# Side-chain changes in a nanobody against a Bacillales glycosyl transferase

The target is a family 2 glycosyl transferase from Bacillales, possibly a single domain of it.

Target sequence: MLPKVSIIIPFYNDPYVDQAIVSALYQTYPNVEIIVVDDGSTKHQDVIAPYRSRIIYLGKANGGTGSALNYGIKMATGKYVA

Starting nanobody, numbered sequentially like the target: QVQLVESGGGVVQTGDSLMLSCTVSGHTSSIKTMGWFRQTPRKQREFVAAINTIDDETIYGNSVKGRFTVSRDNAKNMVYLRMNSLKPEDTAVYFCAVANVKISGIVRELLFDYWGQGTQVTVSS

Computed backbone of the complex, before any changes:
């Protein structure tokens, strides 16, 4: 059995966050969960819409990239986190 | 520091409607998602429905989509679940839950911070 890997993607007003999501979805490792942590974005949330059914999206108040990563790690269920 | 109390459960017949209510009290200013889960014996809790407090975006589990409606009353700090066209498969303990973050996409029980004690819904043939 392959252990689960959690991929944490912090997001704050990045119009290219979909590229990070697509990169994670194209991993050849089969057992992944993708967690997008929106650090209080005010724009570009719409670029995530095509991928919503394949990710966990968490929106929080802006606290910086470190706080977004920490929150994603807290919510991860994988044995390994990337 | 947050308390949730479900009400409205009971025994109904196949095809009936029922509305569940959840009163949310305590330190509620940080709550961004309110939702409903359900559990039968020996099964994991199943996501039913959720509503985000900022934009009222709703999310439904596949087994209830089109039949159940989640809504809320901000002034009363209440969240509701209107259940229509009930089936025996809907028999479960229904739990209210809230989270301090907006949740969308895949919804899991571990994402929620506070839970109610549950209310039983039984749907007879």
């Amino acid at each position: 059995m392959l252990p689960k890997v959690s991929i944490i993607i912090p997001f704050y007003n990045d119009p290219y966050v979909d590229q990070a999501i697509v990169s994670a979805l194209y991993q050849t490792y089969p057992n992944v969960e993708i967690i997008v942590v929106d650090d209080g974005s005010t724009k570009h949330q719409d670029v995530i819409a095509p991928y919503r059914s394949r990710i966990i999206y968490l929106g929080k108040a802006n606290g910086g990239t470190g706080s977004a990563l920490n929150y994603g790690i807290k919510m991860a269920t994988g044995k390994y986190v990337a | 520091q947050v308390q949730l109390v479900e009400s409205g459960g009971g025994v109904v017949q196949t095809g009936d409607s029922l509305m569940l209510s959840c009163t949310v009290s305590g330190h509620t200013s940080s709550i961004k998602t309110m939702g409903w889960f359900r559990q039968t014996p020996r099964k994991q809790r199943e996501f039913v429905a959720a509503i985000n407090t900022i934009d009222d975006e709703t999310i439904y589990g596949n087994s209830v989509k089109g039949r159940f409606t989640v809504s809320r009353d901000n002034a009363k700090n209440m969240v509701y679940l209107r259940m229509n066209s009930l089936k025996p498969e809907d028999t479960a303990v229904y739990f209210c839950a809230v989270a301090n973050v907006k949740i969308s996409g895949i919804v899991r029980e571990l994402l929620f911070d506070y839970w109610g004690q549950g209310t039983q819904v039984t749907v007879s043939s």

All structures, and all gains and losses in binding, were estimated by computation rather than measured.

## Step 1: K102->E + S104->V + L110->F

K102->E + S104->V + L110->F scored below the starting design and was dropped. The binder's CDR3 loop originally made backbone hydrogen bonds to a target strand, K102 pairing with G59 and S104 with Y57. In the variant the pose shifted: E102 paired with target Y57, V104 with both Y57 and G59, and F110 reached target Q45, I48 and Y57. The new arrangement apparently did not compensate for the old one.

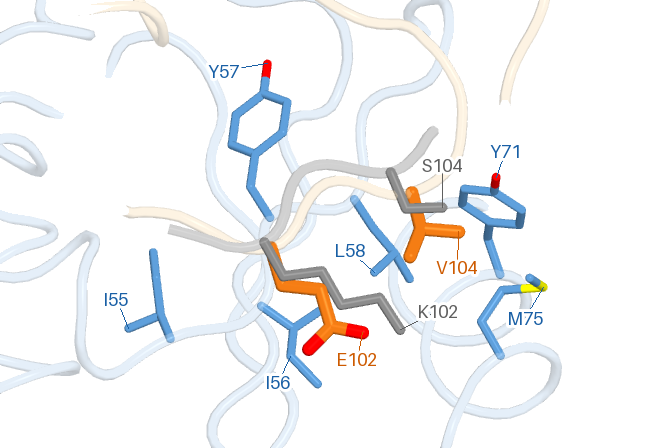
S104->V and K102->E near target Y57, L58 and M75, with the old binder overlaid on the new pose; old side chains are gray, new ones orange and target residues blue. Here and below, any dashes link polar atoms that lie close in one sampled model; a bond that most other predictions lack is treated as absent in the text.

## Step 2: K102->Q + S104->K + L110->T

K102->Q + S104->K + L110->T gave a predicted gain and became the best design so far. Binder Q102 and K104 kept the backbone bonds to target G59 and Y57, while T110, like the leucine, only grazed target M75 and T77. Backbone pairing can survive quite different side chains, but these similar contacts did not explain the gain.

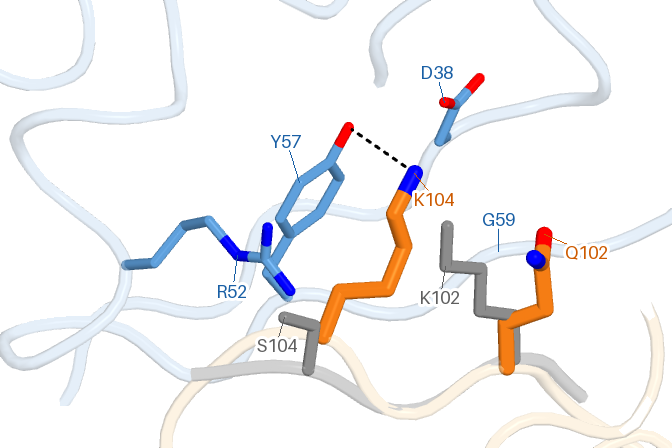
S104->K and K102->Q with target R52, Y57 and G59.

## Step 3: E57->W + V101->L + K104->Y

Computed binding went down with E57->W + V101->L + K104->Y. In CDR2, binder E57 had formed a salt bridge with target R52, whereas tryptophan merely rested against it. Binder Y104 also lost a hydrogen bond to that arginine. These losses may have outweighed the reach of L101, which added target M75 to its contact with Y71.

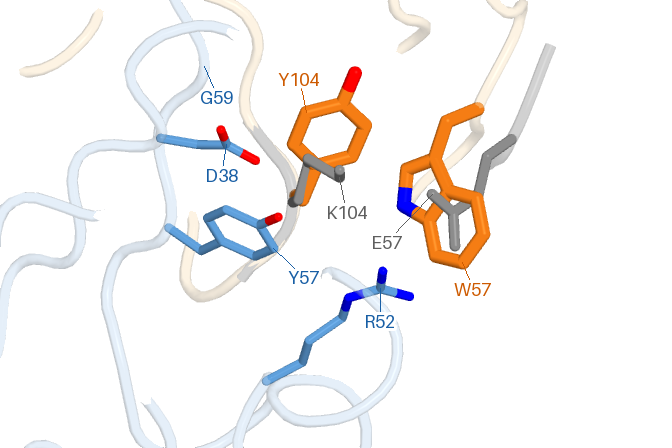
K104->Y and E57->W with target R52, Y57 and G59.

## Step 4: Q102->Y + K104->S + I106->G

Q102->Y + K104->S + I106->G was predicted to be severely damaging, and the complex could not be modelled reliably. Binder I106 had lain against target residues S53 through I56 and made backbone bonds to R52 and I55. Glycine removes that hydrophobic side chain and loosens the backbone, a plausible but unisolated cause.

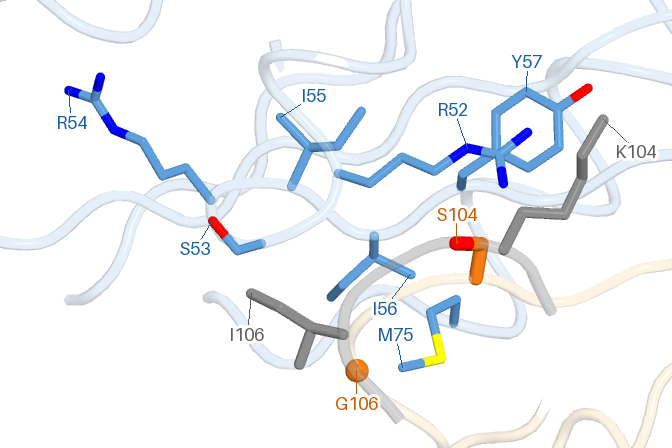
K104->S and I106->G with target R52 through Y57.

## Step 5: V101->Q + Q102->L + G105->E

A large predicted loss followed V101->Q + Q102->L + G105->E, with no trustworthy binding position. Binder V101 had leaned on the ring of target Y71, a setting that may suit a polar amide poorly. Glutamate also added bulk where binder G105 had skimmed target R52, I55 and Y57.

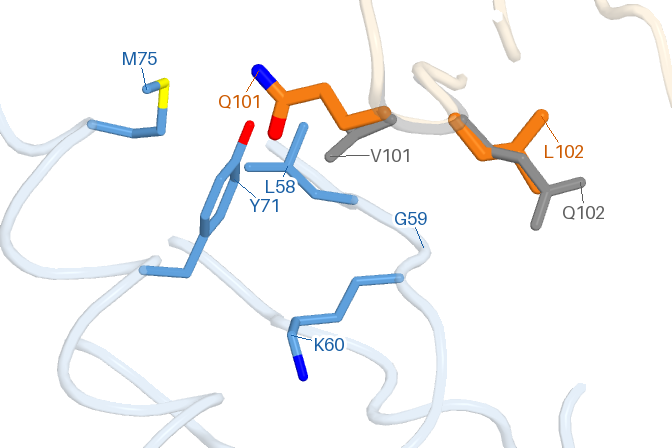
Q102->L and V101->Q overlaid on the earlier pose, near target G59, K60 and Y71.

## Step 6: I103->V + G105->T + L111->Y

I103->V + G105->T + L111->Y scored far below the best design so far and left the placement uncertain. Binder positions 103 and 105 had made only light contact, but L111 had covered the hydrophobic target residues I56, L58 and M75. A tyrosine hydroxyl could be costly there if buried without a hydrogen-bonding partner.

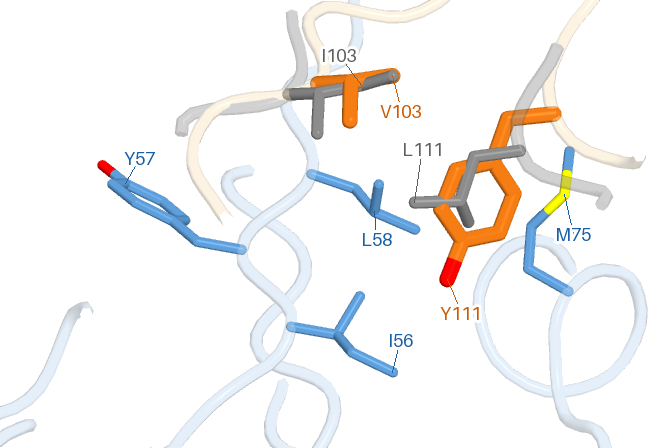
L111->Y and I103->V with target I56, Y57, L58 and M75.

## Step 7: E57->D + K104->S + L111->F

E57->D + K104->S + L111->F was expected to enhance affinity and was carried forward. Binder F111 covered target I56, L58 and M75 with a larger, still nonpolar surface, and the restored S104 both touched and hydrogen-bonded to target R52. Binder V101 gained contact with target K60, and Q102 with Y57.

Against this, the shorter binder D57 held no stable salt bridge, I106 left target S53 and R54, and R108 left I56. Better packing around positions 101 to 104 and 111 may have outweighed those losses.

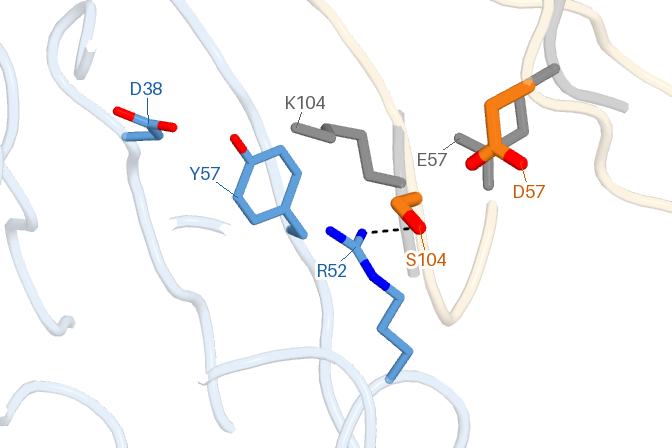
K104->S and E57->D with target D38, R52 and Y57.

## Step 8: I103->L + S104->G + G105->P

Computed binding went up with I103->L + S104->G + G105->P, making this the best design so far. Binder P105 settled against target R52, while L103 remained peripheral. Yet G104 gave up serine's hydrogen bonds, and binder I106 lost its backbone bond to target I55. Flexible glycine beside rigid proline may have favored a suitable loop shape, since the contacts alone hardly accounted for the gain. In this design, binder D57 formed a salt bridge with target R52.

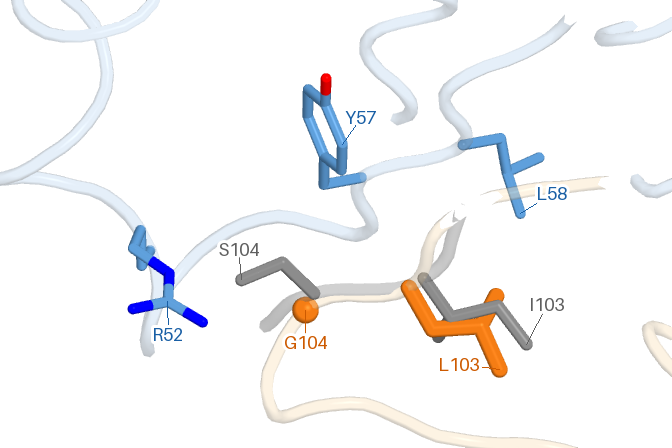
S104->G and I103->L with target R52, Y57 and L58.

## Step 9: D57->K + V101->L + R108->E

D57->K + V101->L + R108->E was expected to reduce affinity sharply, and no dependable complex emerged. Two binder charges were reversed: D57 had paired with target R52, and R108 with target E33. Both attractions could have become repulsions, with little apparent compensation from placing a negative charge near target K4.

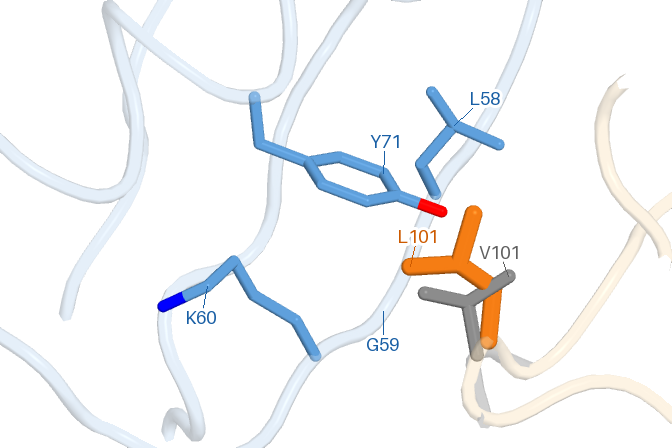
V101->L overlaid on the earlier pose, near target G59, K60 and Y71.

## Step 10: K32->I + V101->K + R108->S

With K32->I + V101->K + R108->S, computed binding fell steeply and the nanobody found no convincing position. Binder K32, in CDR1, had rested against target K60. Lysine at binder position 101 put a positive charge where valine had touched that same residue, while serine at 108 could not preserve the salt bridge to target E33. Any of the three may have contributed.

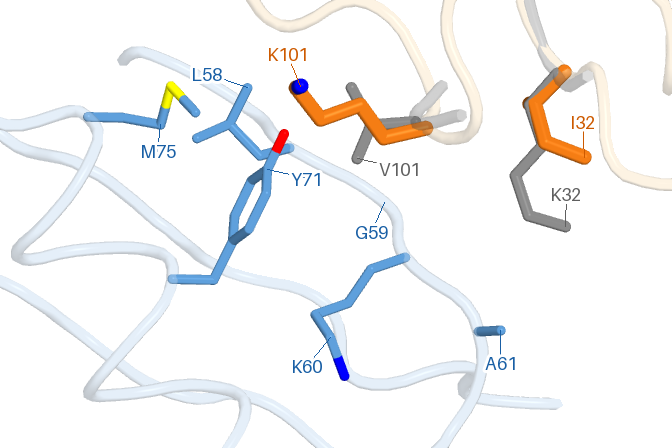
V101->K and K32->I overlaid on the earlier pose, near target K60, A61 and Y71.

## Step 11: V101->I + L103->M + I106->T

V101->I + L103->M + I106->T produced a large predicted loss. Binder I101 added contact with target L58, G104 regained its backbone bond to target Y57, and M103 stayed marginal. However, T106 touched only target I56, where isoleucine had also covered R54 and I55. As in step 4, a smaller, less hydrophobic residue at 106 was a likely liability.

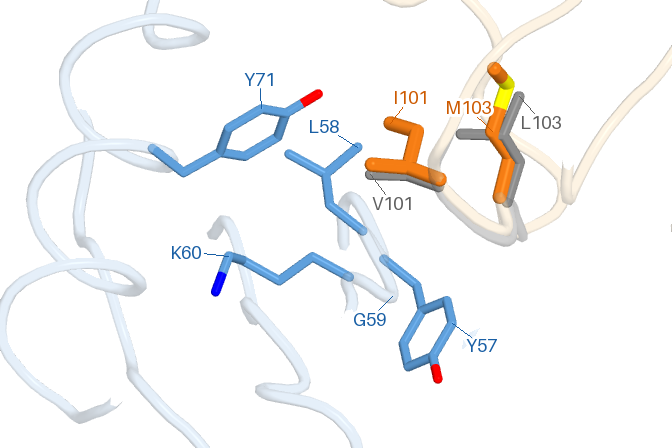
V101->I and L103->M with target Y57, L58, K60 and Y71.

## Step 12: G104->A + T110->A + F111->Y

G104->A + T110->A + F111->Y scored far below the best design so far, without a credible docked structure. Binder G104 and T110 had hardly met the target, although alanine could have restricted the backbone before P105. Tyrosine again brought a hydroxyl to the position facing target I56, L58 and M75, repeating the suspected mismatch of step 6.

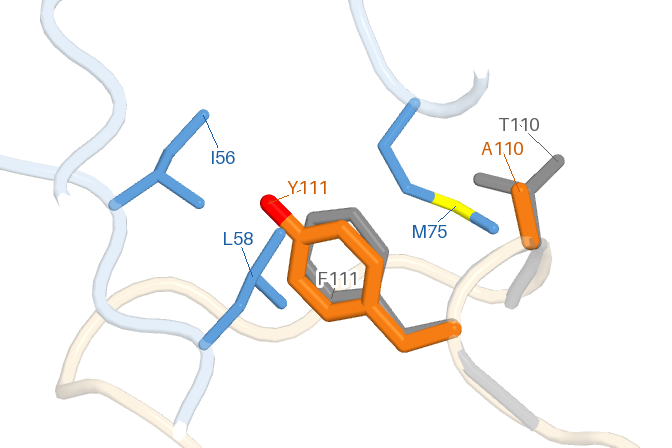
F111->Y and T110->A overlaid on the earlier pose, near target I56, L58 and M75.

## Step 13: Q102->Y + G104->S + T110->Q

Q102->Y + G104->S + T110->Q was predicted to be strongly damaging. Binder Y102 kept the backbone bond to target G59 but lost glutamine's contact with Y57. Meanwhile, binder S104 hydrogen-bonded to the backbone of target I55 and Y57, and Q110 to that of M75. The contacts did not explain so large a loss. Added hydrogen bonds need not help, because polar groups must first give up their bonds to water.

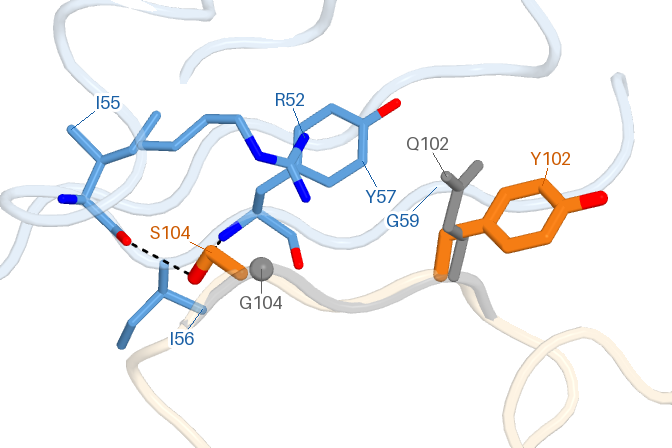
Q102->Y and G104->S with target I55, Y57 and G59.

## Step 14: D57->E + V101->Y + Q102->P

Computed binding dropped heavily with D57->E + V101->Y + Q102->P, and the binding mode was unresolved. Glutamate at binder position 57 had paired with target R52 before, making it the least likely culprit. Proline lacks an amide hydrogen and could have broken the pairing of position 102 with target G59, while tyrosine at 101 may have crowded target K60 and Y71.

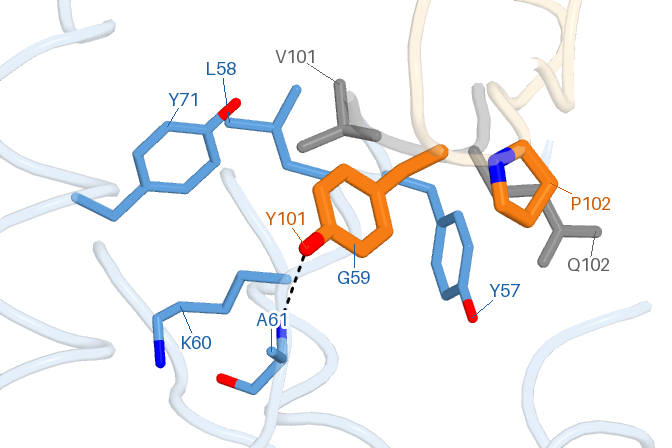
V101->Y and Q102->P with target G59, K60 and Y71.

## Step 15: V101->S + L103->I + F111->Y

The outcome of V101->S + L103->I + F111->Y was a large predicted loss. Binder S101 traded valine's packing on target G59, K60 and Y71 for a hydrogen bond to Y71. Binder Y111 kept phenylalanine's hydrophobic neighbors, and I103 remained peripheral. New hydrogen bonds from binder G104 to target Y57 and from R108 to T77 apparently could not offset making positions 101 and 111 more polar.

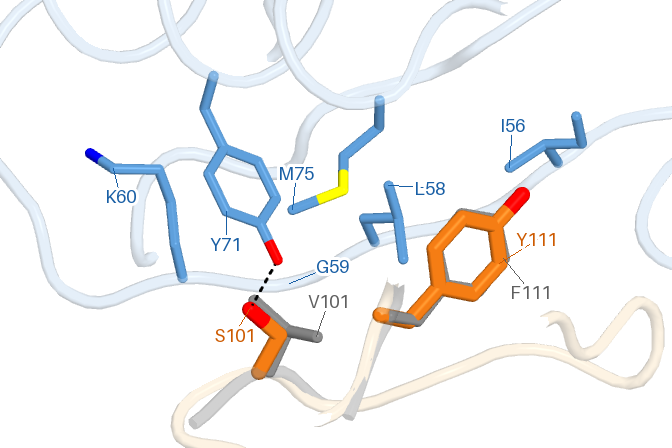
F111->Y and V101->S with target I56, L58, Y71 and M75.

## Step 16: K32->R + G104->V + P105->E

K32->R + G104->V + P105->E was expected to reduce affinity. Binder R32 only brushed target K60, against which lysine had packed. Binder V104 gained contact with target R52 and Y57, and E105 formed a salt bridge with R52. These additions may have been worth less than the loop shape allowed by glycine and proline.

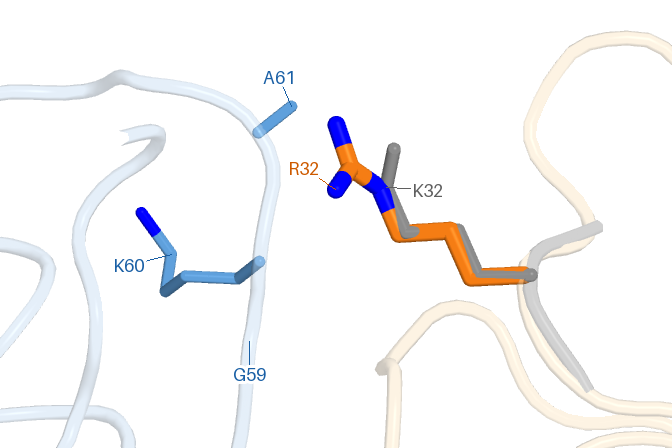
K32->R with target G59, K60 and A61.

## Step 17: D57->P + L103->P + T110->P

D57->P + L103->P + T110->P scored far below the best design so far. Binder P57 lost the salt bridge to target R52, and I106 lost contact with target I55. Positions 103 and 110 touched the target as lightly as before, but proline there may have strained CDR3.

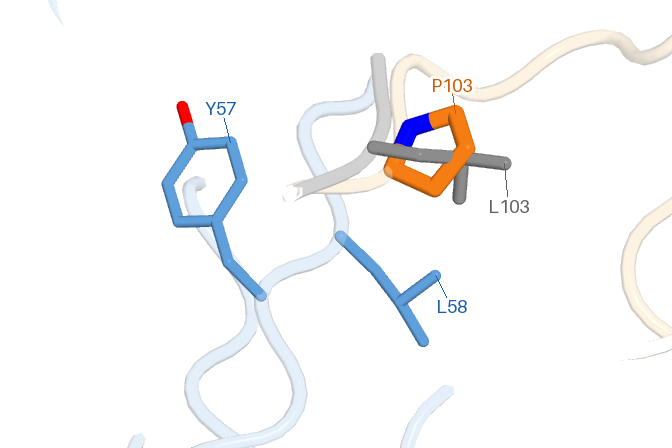
L103->P with target Y57 and L58.

## The final design and what the target favors

The design from step 8 was the best overall, scoring far above the start with a confidently predicted interface. It carried E57->D + K102->Q + I103->L + S104->G + G105->P + L110->T + L111->F.

Final sequence: QVQLVESGGGVVQTGDSLMLSCTVSGHTSSIKTMGWFRQTPRKQREFVAAINTIDDDTIYGNSVKGRFTVSRDNAKNMVYLRMNSLKPEDTAVYFCAVANVQLGPIVRETFFDYWGQGTQVTVSS

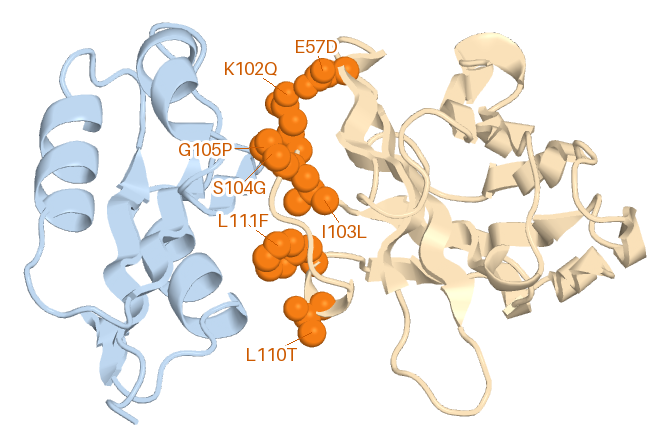
The whole final complex, with the target pale blue, the binder pale orange and side chains differing from the start as orange spheres.

Because changes always came in groups, individual preferences remained inferences. The predictions favored nonpolar binder side chains at three sites: compact V101 against target G59, K60 and Y71; I106 against R54, I55 and I56; and F111 over I56, L58 and M75. They also favored Q102 pairing its backbone with target G59, and G104 followed by P105 beside target R52. Around this core, an acidic binder residue 57 complemented target R52, R108 complemented target E33, and K32 rested on target K60.

The predictions disfavored every combination that replaced V101, shrank I106, put tyrosine at 111 or proline at 102, or removed the charge at 57 or 108. Overall, they favored preserving hydrophobic packing and loop shape over adding polar contacts at their expense.